A histidine in a loop of the target, a bacterial SET domain-containing protein-lysine N-methyltransferase, meets both the framework and CDR3 of the starting nanobody. All structures and binding effects here come from computation rather than measurement.

Target: MLLVKTKIGLSKLHGIGLFADQFIPKGTKIWEFTPGIDLKFGESELVSMPETIRNFIKGYSYQNNKTKKYILCVDNARFFNHSDQANTEDAENGTSEGATISSVDINLGEELTWNYRLGDASWTERKFLQEL

Starting nanobody: QVQLVESGGGMVQPGGSLRLSCAASGFTFSNYDMSWVRRAPGKGPEWVSYIFAFENTTLYADSVKGRFTISRDNAKNTLYLQMNSLKPEDTALYYCARTGPREKDRSYWGQGTQVTVSS

Computed backbone of the complex, before any changes:
Amino acid sequence: MLLVKTKIGLSKLHGIGLFADQFIPKGTKIWEFTPGIDLKFGESELVSMPETIRNFIKGYSYQNNKTKKYILCVDNARFFNHSDQANTEDAENGTSEGATISSVDINLGEELTWNYRLGDASWTERKFLQEL
Amino acid sequence: QVQLVESGGGMVQPGGSLRLSCAASGFTFSNYDMSWVRRAPGKGPEWVSYIFAFENTTLYADSVKGRFTISRDNAKNTLYLQMNSLKPEDTALYYCARTGPREKDRSYWGQGTQVTVSS
């Protein structure tokens, strides 16, 4: 779950973003997997679910690189957007799901971003097409 | 296959109103979050409104709050944008989008409908 004050809003990057609702000093733990609250699913488990539920879980989850489990954040942490120059990074916390820390000082109102290329095994790079 | 068809654009004076519609087909509309995205001349895309599939929640860009209202009719597979108190700065090509909840998901866009606000 998120360990700092945040809010959601429309992102300049994509759809909904997650924003700092406080100053966050570099090295602050922003998020960690919270057993009994946050959820994880195997691929076979998802395939057996109704389509509506499977689409919700896969849409909002990330796939852990080590375990290949789909991790569903129960709170607004599911709205982390991607940046190649993210202001957060992965950290150890004694679990396979780990934690997320700030890699820089983050001001009030800044969008919190995570590098999906490094942390999400289900990541497929998408080019945004400007002309449709 | 996913199809999104926008309509309701046009020319309007400052302070006027327009209602955009988006007809959706080729997917279970009620299962997906939807957005309106606009592109002004020479600018990149701007998400202006977002509506959740499974929650009674809507979000707006600060530039349109209090003036624009997003809504959906799941029985008709239709997304709406009511635009009031239009300003010249609202001039853009407006796209209906099935926006993935995260950037990793494929987003689908319509062809867009032009909104022009000029005196």

Numbering is sequential along each chain, without an antibody scheme, and the histidine is target His14. Each mutant is built on and compared with the current lead, initially the starting nanobody.

## Mutant 1

What does p.Ser107Pro do in CDR3?

Prediction: The predicted effect is neutral. Serine grazes target His14, whereas proline rests against target Phe128. Binder Arg106 gains a salt bridge, but binder Asp33 loses a hydrogen bond, perhaps an even trade. The mutation is dropped.

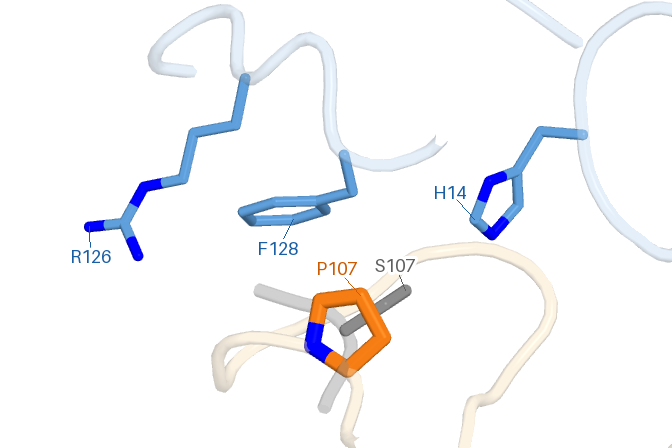
p.Ser107Pro near target His14, Arg126 and Phe128, with the old side chain gray, the new orange and the target blue. These views use one predicted model apiece and draw its polar contacts as dashes; the discussion ignores those that don't recur across predictions.

## Mutant 2

How does p.Asn31Gln fare in CDR1?

Prediction: Affinity is expected to stay similar, so asparagine remains. The longer amide gives up a hydrogen bond to target Thr52, suggesting that this bond alone contributes little.

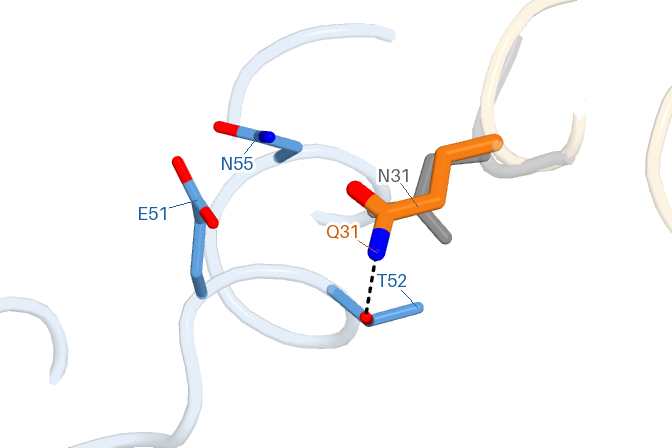
p.Asn31Gln beside target Glu51, Thr52 and Asn55.

## Mutant 3

What follows from p.Gly100Ser, p.Arg102Lys, p.Asp105Gln and p.Ser107Tyr in CDR3?

Prediction: The mutant is about level by the score and is set aside. Tyrosine adds a hydrogen bond to target His14, while lysine bonds to the target backbone at Tyr60 instead of Ser61.

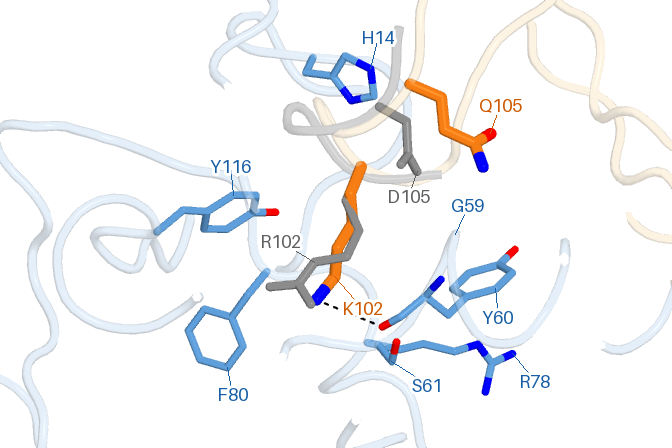
p.Arg102Lys and p.Asp105Gln around target Gly59, Tyr60, Ser61 and Tyr116.

## Mutant 4

What happens with p.Asn31Asp in CDR1?

Prediction: It is expected to enhance affinity, and the mutant becomes the current lead. Aspartate keeps the hydrogen bond to target Thr52 and adds one to target Asn55, which binder Tyr32 also engages. These gains may outweigh repulsion from nearby target Glu51.

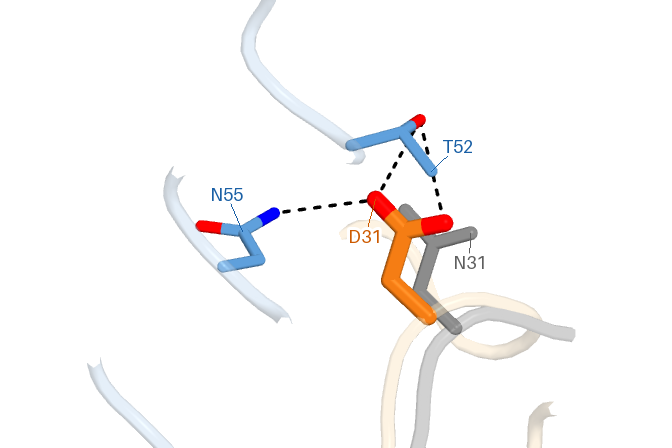
p.Asn31Asp with target Thr52 and Asn55.

## Mutant 5

How does p.Gly100Phe in CDR3 compare?

Prediction: This is a better predicted binder, and the mutation is kept. Glycine only brushes target His14 and Gly59, while phenylalanine lies against Gly59. Having no side chain, that target residue plausibly leaves room for a flat ring.

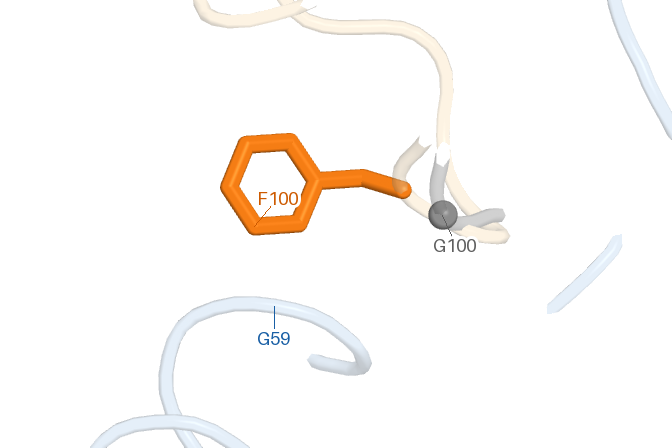
p.Gly100Phe beside target Gly59.

## Mutant 6

What comes of p.Ser107Glu in CDR3?

Prediction: Expected affinity hardly changes, and serine stays. Glutamate turns a glancing contact with target His14 into packing and a hydrogen bond, perhaps only repaying the cost of stripping water from its charge.

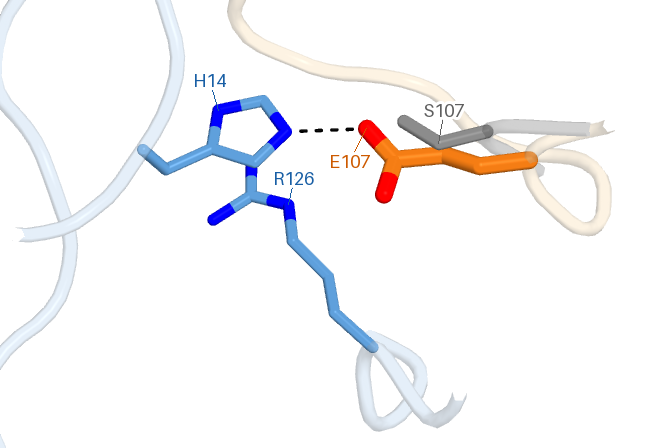
p.Ser107Glu near target His14 and Arg126.

## Mutant 7

What about p.Asp31Leu and p.Tyr32Leu in CDR1, p.Phe54Gln in CDR2 and p.Asp105Gln in CDR3?

Prediction: The predicted effect is strongly negative, and none is kept. The leucines cannot supply the side-chain hydrogen bonds to target Thr52 and Asn55, and binder Gln54 loses the ring's packing against target Thr52 and Phe56. A new bond from binder Gln105 to the target backbone apparently cannot compensate.

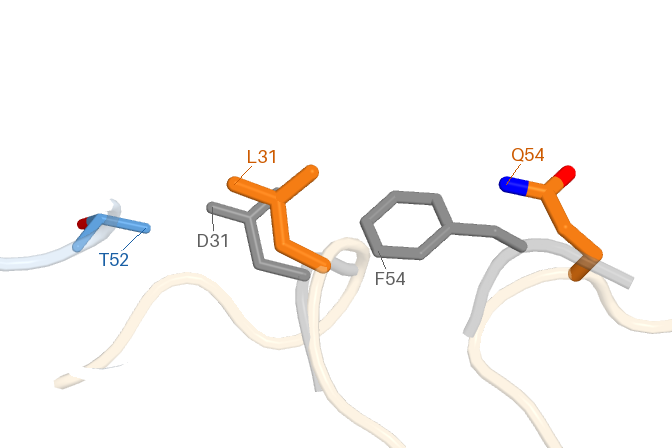
p.Asp31Leu and p.Phe54Gln near target Thr52, with the old binder overlaid on the new pose.

## Mutant 8

How do p.Thr99Val, p.Phe100Pro, p.Asp105Asn and p.Ser107Asp act together in CDR3?

Prediction: They give a poorer predicted binder and are discarded. Valine and aspartate engage target His14 more closely, and proline still meets target Gly59. Losing the aromatic ring may matter, but the contacts do not explain the decline.

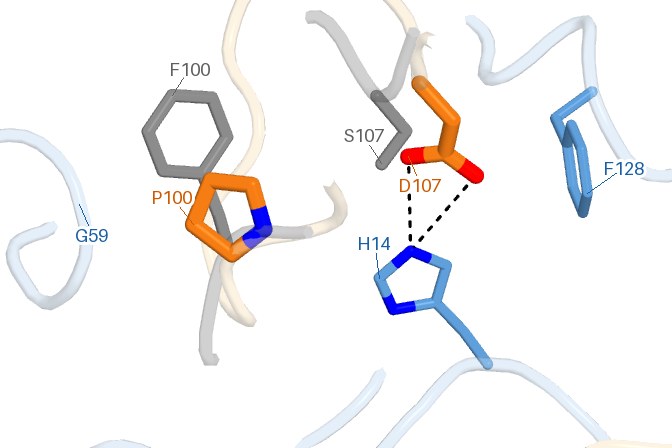
p.Ser107Asp and p.Phe100Pro with target His14, Gly59 and Phe128.

## Mutant 9

What results from p.Phe52Ile in CDR2 with p.Glu103Pro, p.Lys104Pro and p.Ser107Glu in CDR3?

Prediction: The predicted effect is positive, and all four join the current lead. Isoleucine retains target Ile16 but releases Phe79. Binder Pro103 gives up a salt bridge to target Arg126, bonds to it through the backbone instead, and reaches target Phe128. Binder Pro104 trades a bond to target Ser61 for packing against Lys58. Glutamate hydrogen-bonds to target His14 and pairs backbones with Lys127. The prolines may stiffen a suitable loop shape, but no mutation earns individual credit.

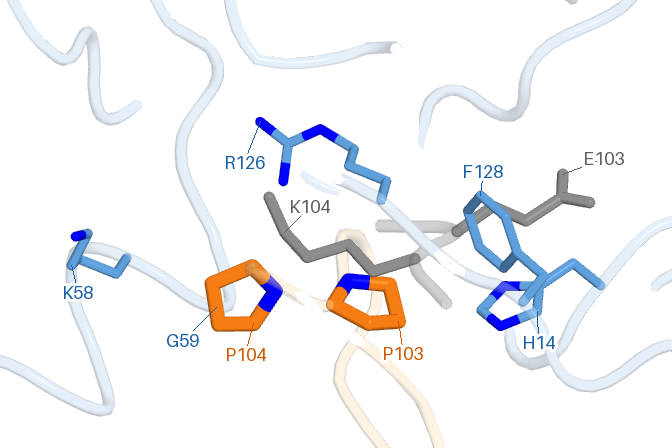
p.Glu103Pro and p.Lys104Pro near target His14, Lys58, Arg126 and Phe128, with the old binder overlaid on the new pose.

## Mutant 10

What does p.Ile52Trp do in CDR2?

Prediction: It is expected to reduce affinity sharply, so isoleucine stays. Tryptophan reaches target Ile8 and Phe79 as well as Ile16, but binder Leu59 loses target Ile8 and binder Asp33 loses its packing against target Tyr60. The bulky ring may crowd its neighbours.

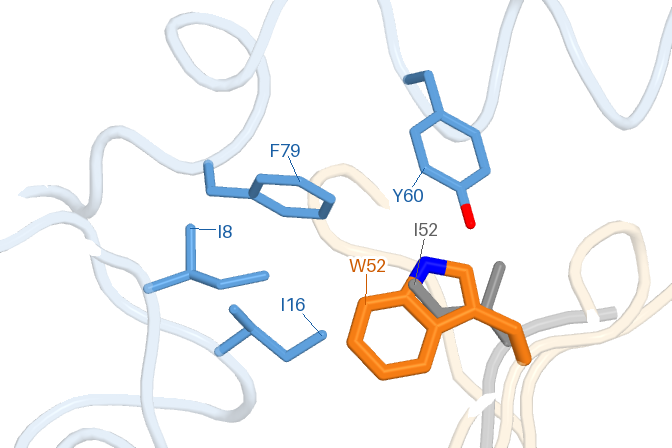
p.Ile52Trp among target Ile8, Ile16, Tyr60 and Phe79.

## Mutant 11

How does p.Tyr50Val fare in CDR2?

Prediction: The mutant is far inferior by the score and is dropped. Valine touches target Leu10 and Ile16 but leaves Gly15, which tyrosine covers, and binder Asp31 loses its hydrogen bonds. The ring may help seat the whole nanobody.

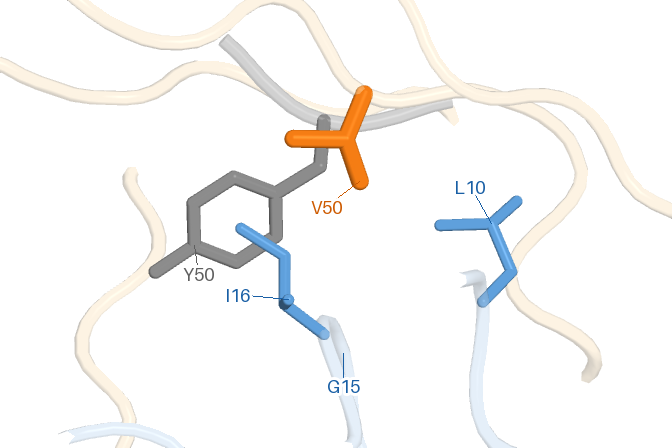
p.Tyr50Val beside target Leu10, Gly15 and Ile16.

## Mutant 12

What follows from p.Phe100Val in CDR3?

Prediction: A much poorer predicted binder results, and phenylalanine stays. Its ring spans target Asn55, Gly59 and Tyr60, whereas valine reaches only Gly59. Hydrophobicity without breadth seems insufficient.

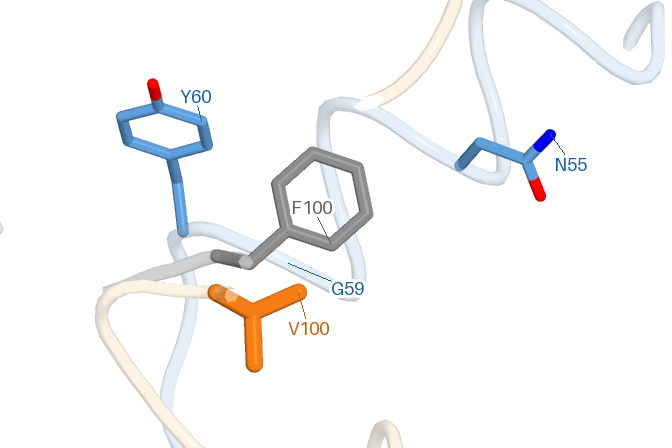
p.Phe100Val with target Asn55, Gly59 and Tyr60.

## Mutant 13

What happens with p.Pro103Gly in CDR3?

Prediction: The predicted effect is negative, so proline remains. Packing against target His14 and Phe128 and the bond to Arg126 give way to faint contacts with target Lys58 and Gly59. Glycine's flexibility may loosen the loop.

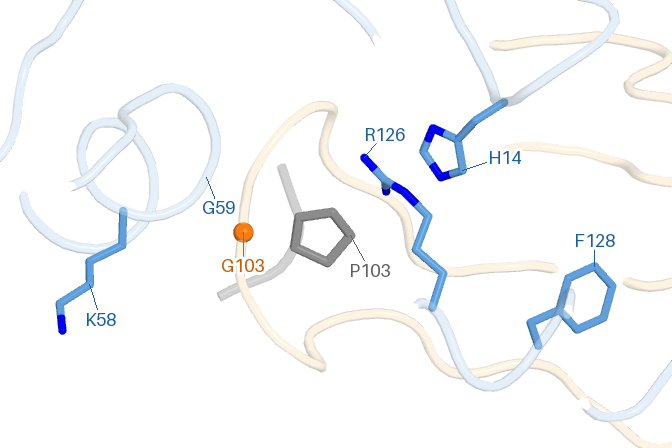
p.Pro103Gly near target His14, Lys58, Gly59, Arg126 and Phe128.

## Mutant 14

What about p.Phe54Glu and p.Leu59Trp in CDR2 with p.Pro104Thr and p.Asp105Glu in CDR3?

Prediction: The set is expected to reduce affinity greatly and is discarded. Binder Glu54 loses the ring's packing against target Thr52 and Phe56, threonine leaves target Lys58, and tryptophan merely meets leucine's partners. The blame cannot be apportioned.

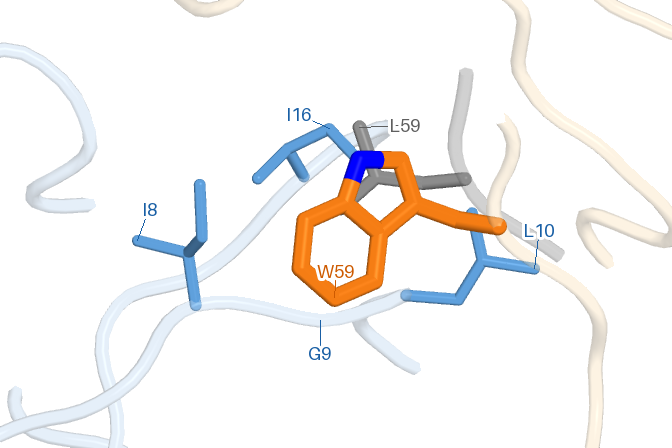
p.Leu59Trp against target Ile8, Gly9, Leu10 and Ile16.

## Mutant 15

How does p.Phe100Gly in CDR3 compare?

Prediction: By the score, this reversion is far inferior, and it is not kept. Glycine abandons target Asn55, Gly59 and Tyr60, and binder Arg102 loses bonds to the target backbone. The ring may both cover this surface and position the loop.

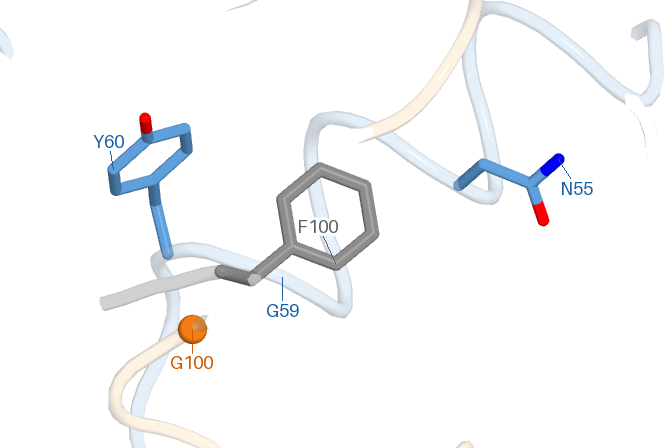
p.Phe100Gly beside target Asn55, Gly59 and Tyr60.

## Mutant 16

What comes of p.Ile52Leu in CDR2?

Prediction: Leucine makes a poorer predicted binder, so isoleucine remains. Both isomers contact target Ile16, leaving no direct explanation. Different branching may disturb binder Asp33 and Arg102, which lose contacts.

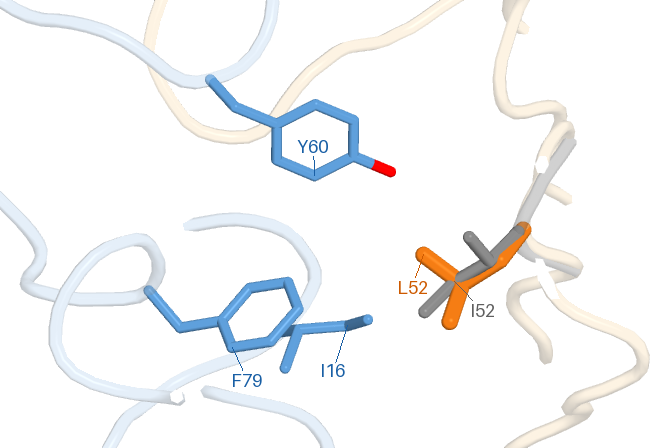
p.Ile52Leu near target Ile16, Tyr60 and Phe79.

## Mutant 17

What results from p.Tyr50Trp in CDR2 with p.Pro101Gly, p.Pro103Phe and p.Arg106His in CDR3?

Prediction: The predicted effect is strongly negative, and the current lead stands. Glycine loses proline's packing against target Tyr60 and Phe79, phenylalanine leaves target His14 and Phe128, and histidine loses target Lys127. Tryptophan keeps tyrosine's partners, but the pose shifts, and no single cause can be isolated.

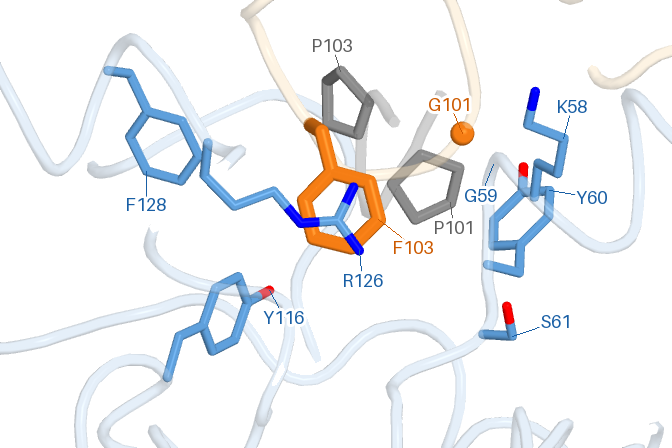
p.Pro103Phe and p.Pro101Gly around target Gly59, Tyr60, Tyr116 and Arg126.

## The resulting design

The best design is mutant 9, a far better predicted binder than the start. It carries p.Asn31Asp, p.Phe52Ile, p.Gly100Phe, p.Glu103Pro, p.Lys104Pro and p.Ser107Glu.

Final nanobody: QVQLVESGGGMVQPGGSLRLSCAASGFTFSDYDMSWVRRAPGKGPEWVSYIIAFENTTLYADSVKGRFTISRDNAKNTLYLQMNSLKPEDTALYYCARTFPRPPDREYWGQGTQVTVSS

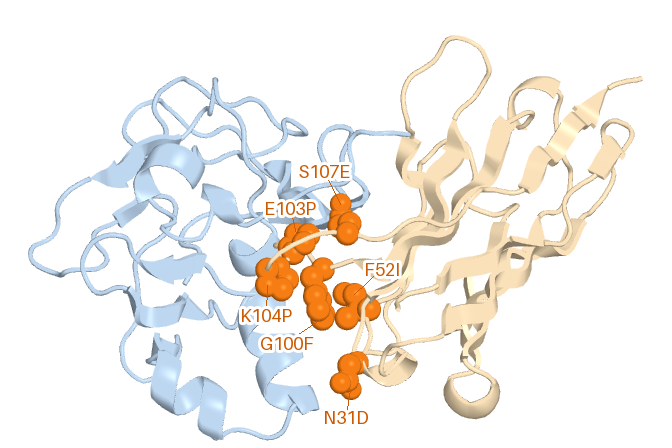
The final complex, with the target pale blue, the binder pale orange and side chains that differ from the start as orange spheres.

## What the target favors

The predictions favor aromatic rings over the target's glycines: binder Phe100 across target Asn55, Gly59 and Tyr60, and binder Tyr50 over target Gly15 and Ile16. They also favor aspartate at binder position 31, bonding to target Thr52 and Asn55, isoleucine at binder position 52 against target Ile16, and proline at binder position 103 against target His14 and Phe128.

Binder Phe54, Pro101, Arg102 and Pro104 also carry the modelled interface, although they change only in combinations, so their individual value is uncertain. Binder Glu107 engages target His14 but is neutral when introduced alone.

The predictions argue against shrinking the binder's rings at 50 and 100, placing tryptophan or leucine at 52, or putting glycine at 103. Extra contacts at one position are a poor guide when others lose theirs.